The target is a toxin-antitoxin system antitoxin component family protein from Ectothiorhodospiraceae, possibly a single domain of it.

Target sequence: MKMESQSELGAELAYYLGDLESRELVALQWGDWAALHRLTEQGVAARHAARMRSRVSASVFDRCVMPRTTLQSKAPSARLSTLQSERAVRVAHIYALATRAFGDRDRGSAWLQRANAALDGNAPSDLLTNEAGARCIEQLLGRLEHGVAA

Starting minibinder sequence: DEDEDEDEKIMSLVEKAMKAVKKDNSKESLRKAHSFLLKAREQYRFKSMLHRLYLDFAISIVSLALQ

The predicted pose of the binder on its target:
Amino acid sequence: MKMESQSELGAELAYYLGDLESRELVALQWGDWAALHRLTEQGVAARHAARMRSRVSASVFDRCVMPRTTLQSKAPSARLSTLQSERAVRVAHIYALATRAFGDRDRGSAWLQRANAALDGNAPSDLLTNEAGARCIEQLLGRLEHGVAA
Amino acid sequence: DEDEDEDEKIMSLVEKAMKAVKKDNSKESLRKAHSFLLKAREQYRFKSMLHRLYLDFAISIVSLALQ
């Protein structure tokens, strides 16, 4: 169960980031998140960031990872900064967690992007613009999965 | 102080309900959890925005599973 859940998460991360090799996917299936850390140290390639932008809401990407004009100015092989790459990985992780929780990519992203009365009309994705808000959403989504897995 | 203690008590019950439906996702189990969660949202107001969001998340998950 734990191994299969992490395998699904790894596949969703690859869907959003596109910068994971098969070896890295296998590592994530065994709970080795060091692959994502190594990616943030190397920097996400701009072509993969552009792919991610098309796969999450462009509005969420532009507000939470980097502005559209900054991304557009980069050659496809250029590497994002460590900070931009960390933001990209964080957003991808949250979207992957939401997909796992809802069992459906569209439902997961819709919940993240929809106005929510508990947040006074803000969307959960609006909290992803800074580290504290992103961590809160990450922990919230992980509570259900961790509670079940334990 | 007292409100914070009550928040944690109610959140613990919410988490227990979610654990139960993850173990047993039958329609009967889901309906029981759904009824409890909706009642909790209607009758109780968490001080923490995150607790309120978690309850909404839990309701969303159970509601979709019941479709």

All structures and binding effects described here are computed predictions; none has been measured.

## Design 1: E15D

E15D shortens Glu15, a residue in the binder's first helix that forms a salt bridge with target Arg143. With this mutation, the starting design is predicted to be outperformed as a binder. Asp15 keeps the bridge, and binder Tyr54 gains contact with Arg143. The shorter acid may hold the arginine in a more favorable position. This design becomes the baseline.

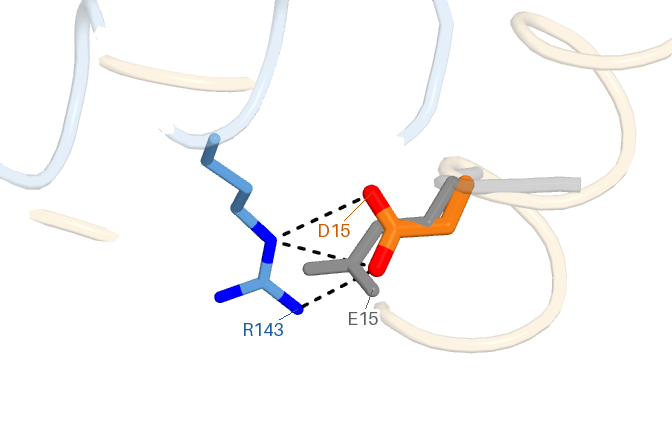
E15D beside target Arg143, with the old side chain in gray, the new one in orange and target residues in blue. These views use one predicted model apiece and draw its polar contacts as dashes; a bond that most other predictions lack is treated as absent in the text.

## Design 2: D15N/L53Y/F57N

D15N neutralizes the partner of target Arg143. In the third helix, L53Y replaces a leucine touching target Trp111, Ala118, Leu119 and Leu140, and F57N replaces a ring lying against target Ala101, Phe102, Trp111, Leu140, Leu141 and Leu144. Together, these mutations presumably make the binder far inferior to the baseline. No reliable complex emerges. Lost charge, added bulk and a polar amide in a hydrophobic pocket could each contribute.

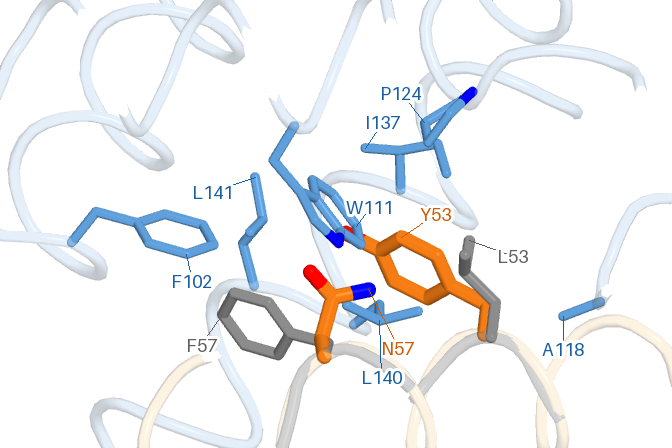
L53Y/F57N overlaid on the earlier design's pose, near target Phe102, Trp111 and Leu140.

## Design 3: K19Q

K19Q removes the charge from first-helix Lys19, which rests against target Gly147. In silico, binding looks essentially unchanged. Gln19 only grazes target Leu144 and Gly147, while binder Ile61 gains contact with target Ala101. The lysine's charge appears to contribute little, and the baseline is retained.

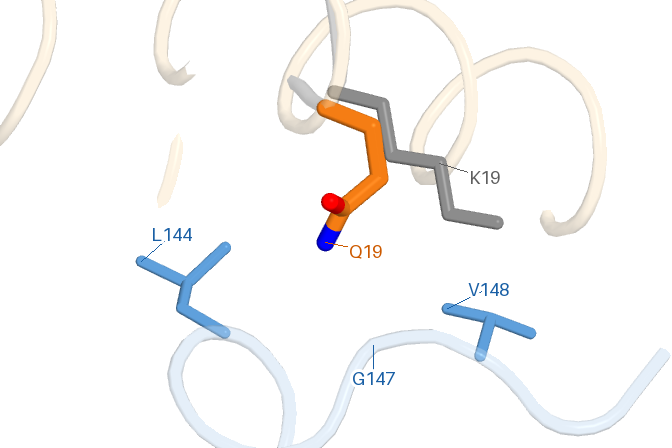
K19Q near target Leu144, Gly147 and Val148.

## Design 4: L50F/F57Q

L50F enlarges third-helix Leu50, which contacts target Cys136, and F57Q puts an amide in the pocket around target Phe102 and Trp111. One would expect this variant to bind far more weakly than the baseline. Its placement on the target is uncertain. Burying a polar group at position 57 is a plausible cost, although crowding at position 50 cannot be excluded.

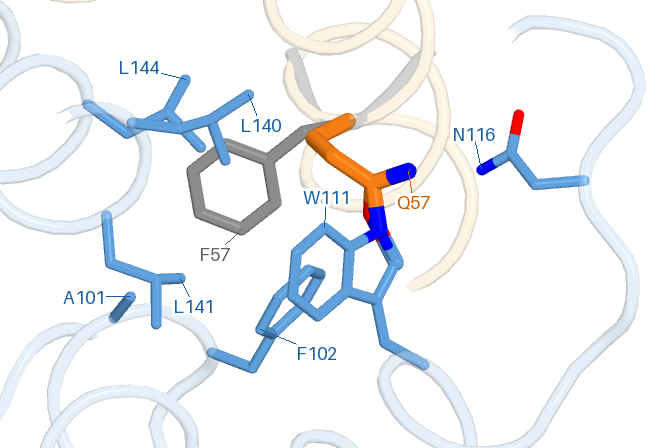
F57Q among target Phe102, Trp111, Leu140 and Leu144.

## Design 5: I61V/Q67E

I61V trims a third-helix residue touching target Phe102 and Leu144, and Q67E acidifies the binder's C-terminal residue, which brushes target Arg107. The variant is predicted to bind better and becomes the baseline. Val61 retains Phe102, whereas Glu67 has no persistent partner. Binder Leu53 gains target Asn116, and binder Arg52 loses its packing against target Ala118. These contacts do not clearly explain the gain, and neither mutation can be credited alone.

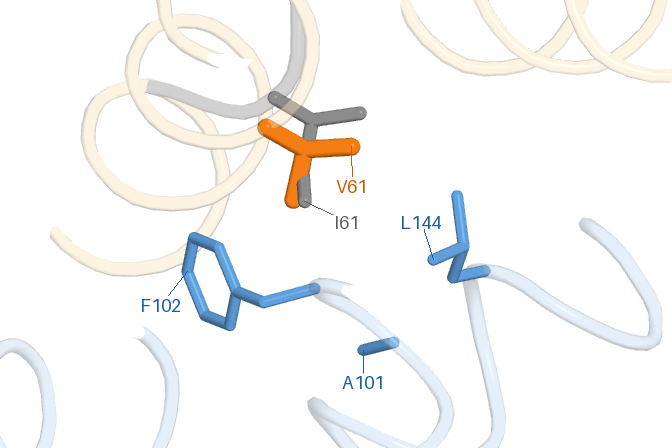
I61V near target Ala101, Phe102 and Leu144.

## Design 6: L53R/F57Y/L64F

L53R and F57Y alter the two binder residues that share target Trp111 and Leu140, while L64F enlarges a third-helix leucine touching target Phe102 and Arg107. If these mutations are made, the baseline is expected to remain by far the better binder. The variant has no dependable binding mode. A charge and a hydroxyl probably suit the hydrophobic surface poorly, and the ring at position 64 may add strain.

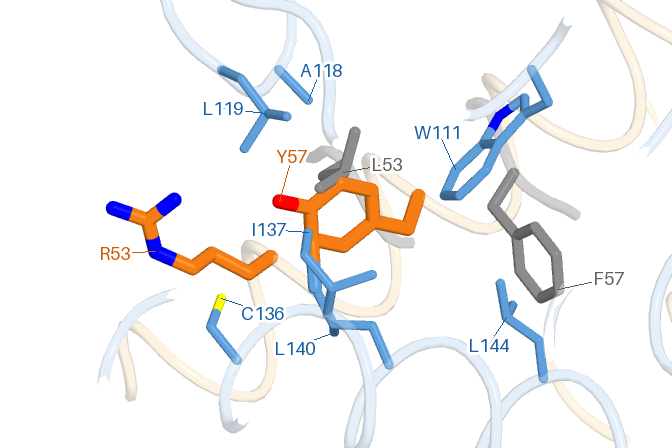
F57Y/L53R near target Trp111, Leu119, Leu140 and Leu144.

## Design 7: D15A/L53M/D56Y

D15A removes the acid facing target Arg143, and L53M lengthens the leucine beside target Leu119. D56Y replaces a third-helix aspartate that hydrogen-bonds to target Trp111 and Asn116. The combination presumably leaves binding far poorer than the baseline's. The complex cannot be modelled with confidence. Losing two polar anchors at once is a likely cause, so little can be concluded about methionine itself.

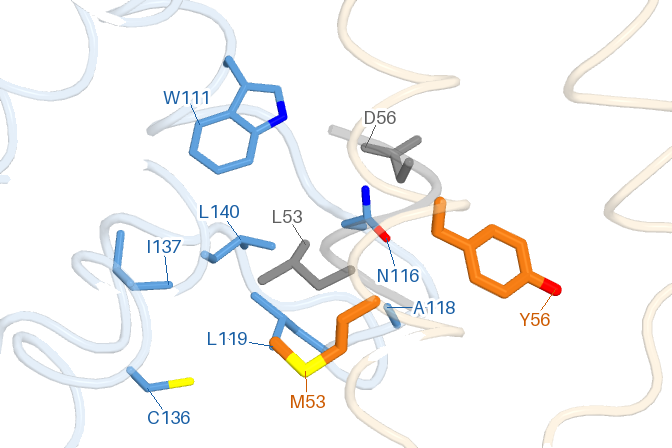
L53M/D56Y near target Trp111, Asn116, Leu119 and Leu140.

## Design 8: M11Q/L50I/S60Y

M11Q changes a first-helix methionine lying against target Arg143. L50I moves the branch point of the side chain touching target Cys136, and S60Y enlarges a third-helix serine beside target Phe102. Computationally, this looks like a large step down in binding. No convincing arrangement is found. Tyrosine may not fit the space serine occupies, but its effect is not isolated.

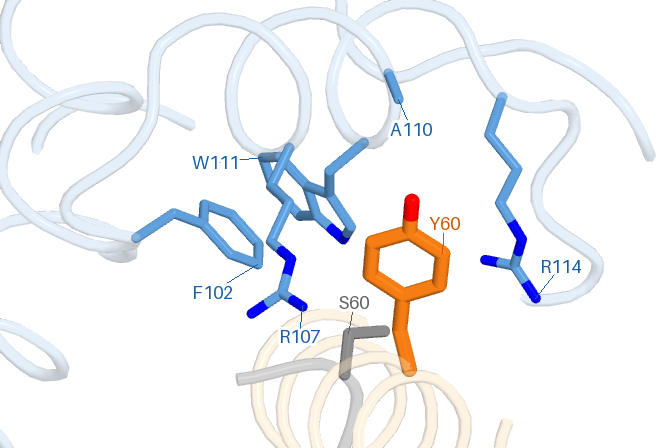
S60Y near target Phe102, Arg107 and Trp111.

## Design 9: M11E/D56R/V61Y

M11E places an acid near target Arg143, D56R reverses the charge of the residue bonded to target Trp111 and Asn116, and V61Y enlarges the valine touching target Phe102. Much weaker binding than the baseline's is expected. The binder has no well-defined position on the target. Arginine cannot accept hydrogen bonds as aspartate does, and tyrosine may crowd Phe102.

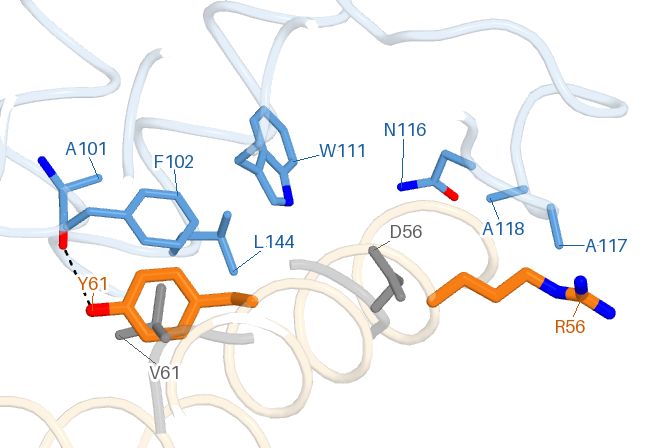
V61Y/D56R near target Phe102, Trp111 and Asn116.

## Design 10: L64S

L64S puts a small polar residue in place of the leucine that contacts target Phe102 and Arg107. The prediction is improved binding, making this the new baseline. Ser64 keeps the Phe102 contact and adds hydrogen bonds to Arg107, including one involving the backbone. At this edge of the hydrophobic patch, pairing with the arginine appears more useful than nonpolar bulk.

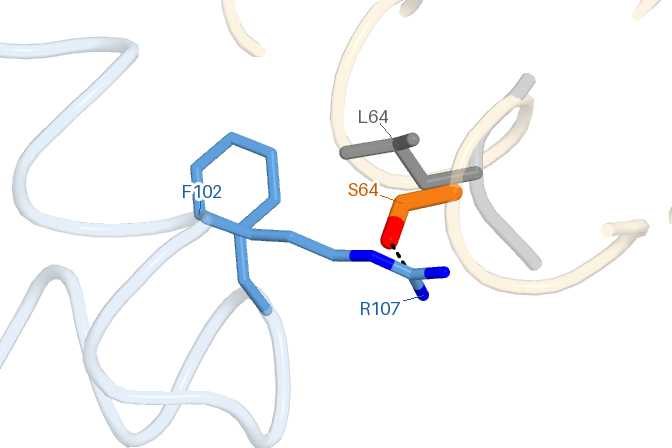
L64S beside target Phe102 and Arg107.

## Design 11: F57H

F57H swaps the ring enclosed by target Phe102, Trp111, Leu140 and their neighbors for an imidazole. With this mutation, the baseline is predicted to be the much stronger binder. No trustworthy complex is obtained. This single change suggests that aromaticity is insufficient and that the pocket disfavors polar atoms, consistent with the designs carrying Asn, Gln or Tyr here.

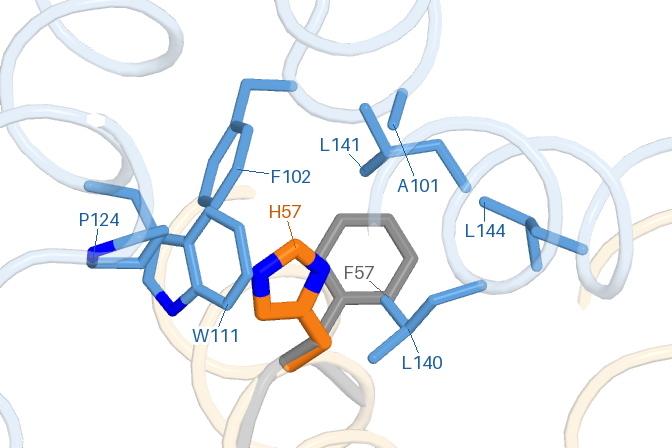
F57H overlaid on the earlier design's pose, among target Phe102, Trp111, Leu140 and Leu144.

## Design 12: D15S/R52L

D15S replaces the aspartate that pairs with target Arg143 and touches target Val148. R52L changes a third-helix arginine in marginal contact with target Ala118. The pair presumably makes the binder far inferior to the baseline. Leu52 settles against Ala118, but Ser15 only skims target Arg143 and Gly147, and binder Lys22 loses its hydrogen bond to the backbone of target Glu145. The missing salt bridge probably outweighs the added packing.

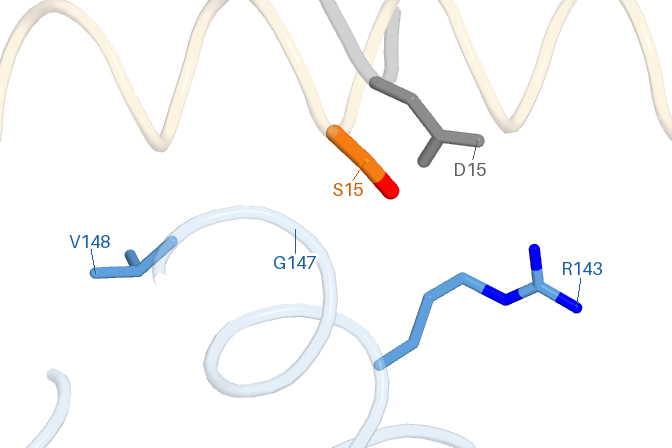
D15S near target Arg143, Gly147 and Val148.

## Design 13: K22R/E42A/F57L

K22R replaces a first-helix lysine that makes a salt bridge and a backbone hydrogen bond with target Glu145. E42A changes a second-helix residue with no lasting target contact, and F57L makes the pocket residue aliphatic. In silico, binding improves, and all three mutations enter the baseline.

Arg22 hydrogen-bonds to the backbone of target Leu144 and Glu145, while Ala42 remains off the interface. Leu57 keeps all the pocket contacts except Ala101. Binder Tyr54 and Val61 gain target Leu144, and binder Leu53 loses target Asn116. A smaller hydrophobe may let the helix sit closer, and arginine may cap the target helix better, but the contributions cannot be separated.

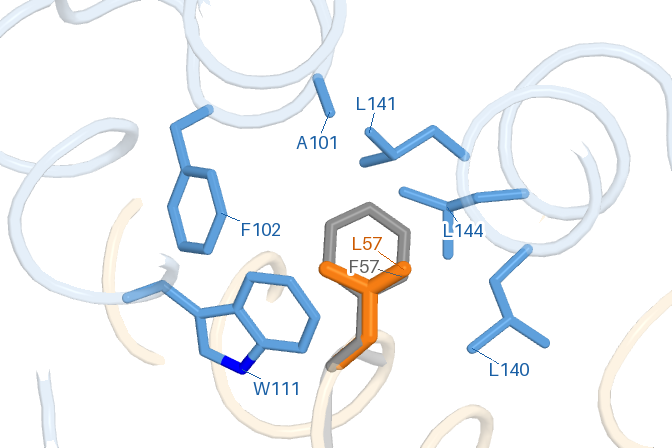
F57L among target Phe102, Trp111, Leu140, Leu141 and Leu144.

## Design 14: M18R

M18R introduces a charge at first-helix Met18, which lies against target Leu144. One would expect this variant to bind far less tightly than the baseline. It cannot be placed reliably on the target. Methionine probably provides a nonpolar cover for Leu144 that a guanidinium group cannot supply.

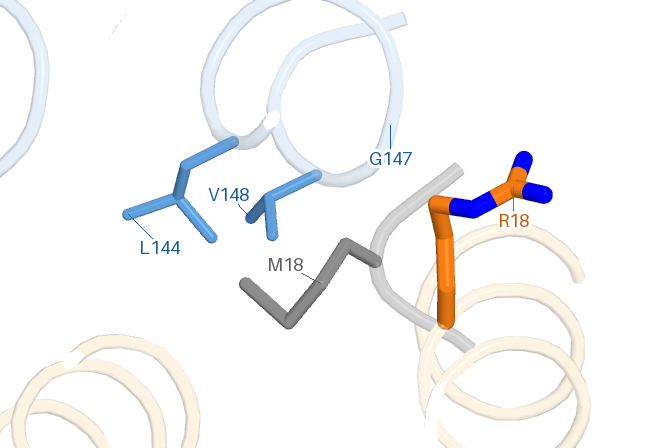
M18R near target Leu144, Gly147 and Val148.

## Design 15: M11K/L57F/S60T

M11K changes a methionine that now only grazes target Arg143, L57F restores the ring in the hydrophobic pocket, and S60T adds a methyl beside target Phe102. Predicted binding is much worse than the baseline's. Phe57 regains target Ala101 and Thr60 adds target Trp111, but Lys11 brings a positive charge against Arg143. Binder Glu8 loses its salt bridge to that arginine, and binder Arg22 loses its bond to the target Glu145 backbone. Repulsion is a plausible cause, since earlier baselines tolerate Phe57.

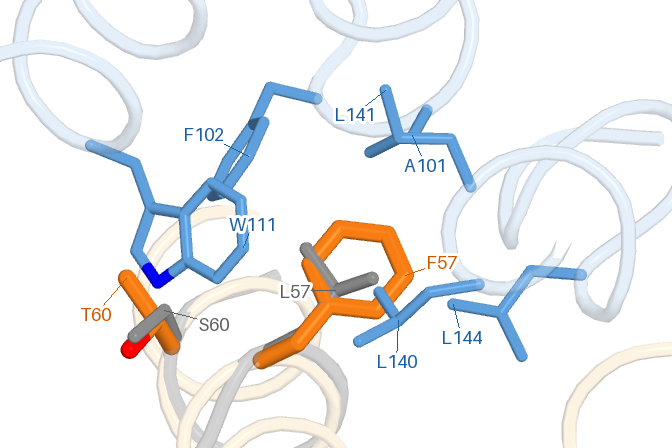
L57F/S60T near target Ala101, Phe102 and Trp111.

## Design 16: M11R/D15E/R22E

M11R and D15E alter two binder residues facing target Arg143, and R22E reverses the charge that meets the backbone of target Leu144 and Glu145. If these mutations are made, the baseline is expected to remain the better binder. The variant docks differently: Glu15 and Glu22 both pair with Arg143, and Arg11 has no stable partner. Glutamate cannot donate the hydrogen bonds that Arg22 supplies, which may explain the shift.

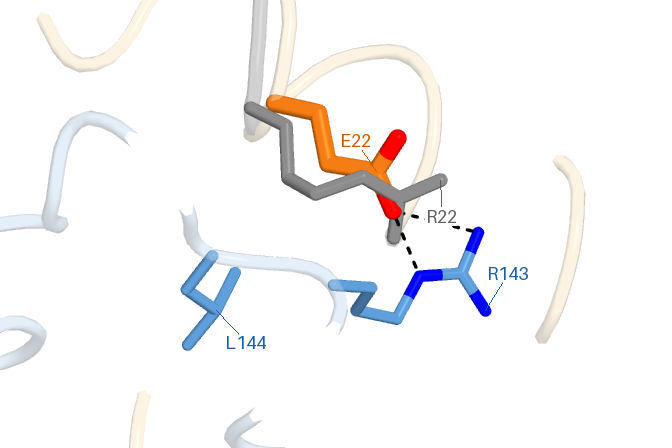
R22E near target Arg143 and Leu144, with the old binder overlaid on the new pose.

## Design 17: E8P

E8P replaces first-helix Glu8, which forms a salt bridge with target Arg143. The mutation presumably makes binding far inferior to the baseline's. Pro8 has no consistent target contact, and the binder adopts another orientation. The lost charge and proline's tendency to disturb helices could both be responsible.

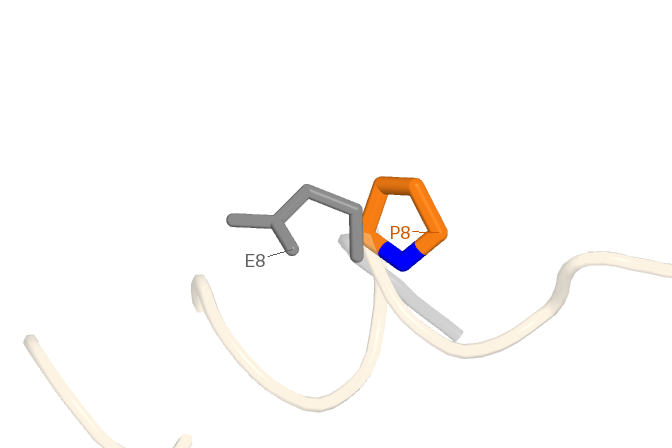
E8P, with the old binder overlaid on the new pose and no target residue close enough to draw.

## Final design

Design 13 is the best overall, carrying E15D/K22R/E42A/F57L/I61V/L64S/Q67E. It is predicted to bind far better than the starting design, through a confidently modelled interface.

Final sequence: DEDEDEDEKIMSLVDKAMKAVRKDNSKESLRKAHSFLLKARAQYRFKSMLHRLYLDLAISVVSSALE

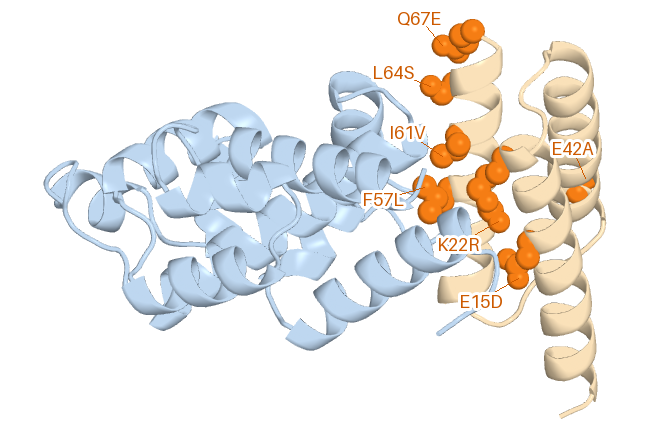
The final complex, with the target in pale blue, the binder in pale orange and side chains that differ from the start as orange spheres.

The predictions favor a hydrophobic third helix laid across target Phe102, Trp111, Leu119, Leu140, Leu141 and Leu144. Binder Leu53 and Leu57 form its center, supported by Met49, Leu50, Tyr54 and the compact Ser60 and Val61. Position 57 accepts Leu or Phe, and first-helix Met18 adds nonpolar cover for target Leu144.

Around this core, the predictions favor complementary polar groups. Binder Glu8 and Asp15 pair with target Arg143, Arg22 donates hydrogen bonds to the backbone of target Leu144 and Glu145, and Asp56 accepts them from target Trp111 and Asn116. Binder Ser64 hydrogen-bonds to target Arg107, which also pairs with Glu67 in the final model.

The clearest things to avoid are a polar side chain at binder position 57, arginine at 18 and proline at 8. Designs with combined mutations also argue, less directly, against removing the acid at 15 or 56, placing positive charge at 11, reversing the charge at 22, and introducing bulky residues at 53, 60 or 61.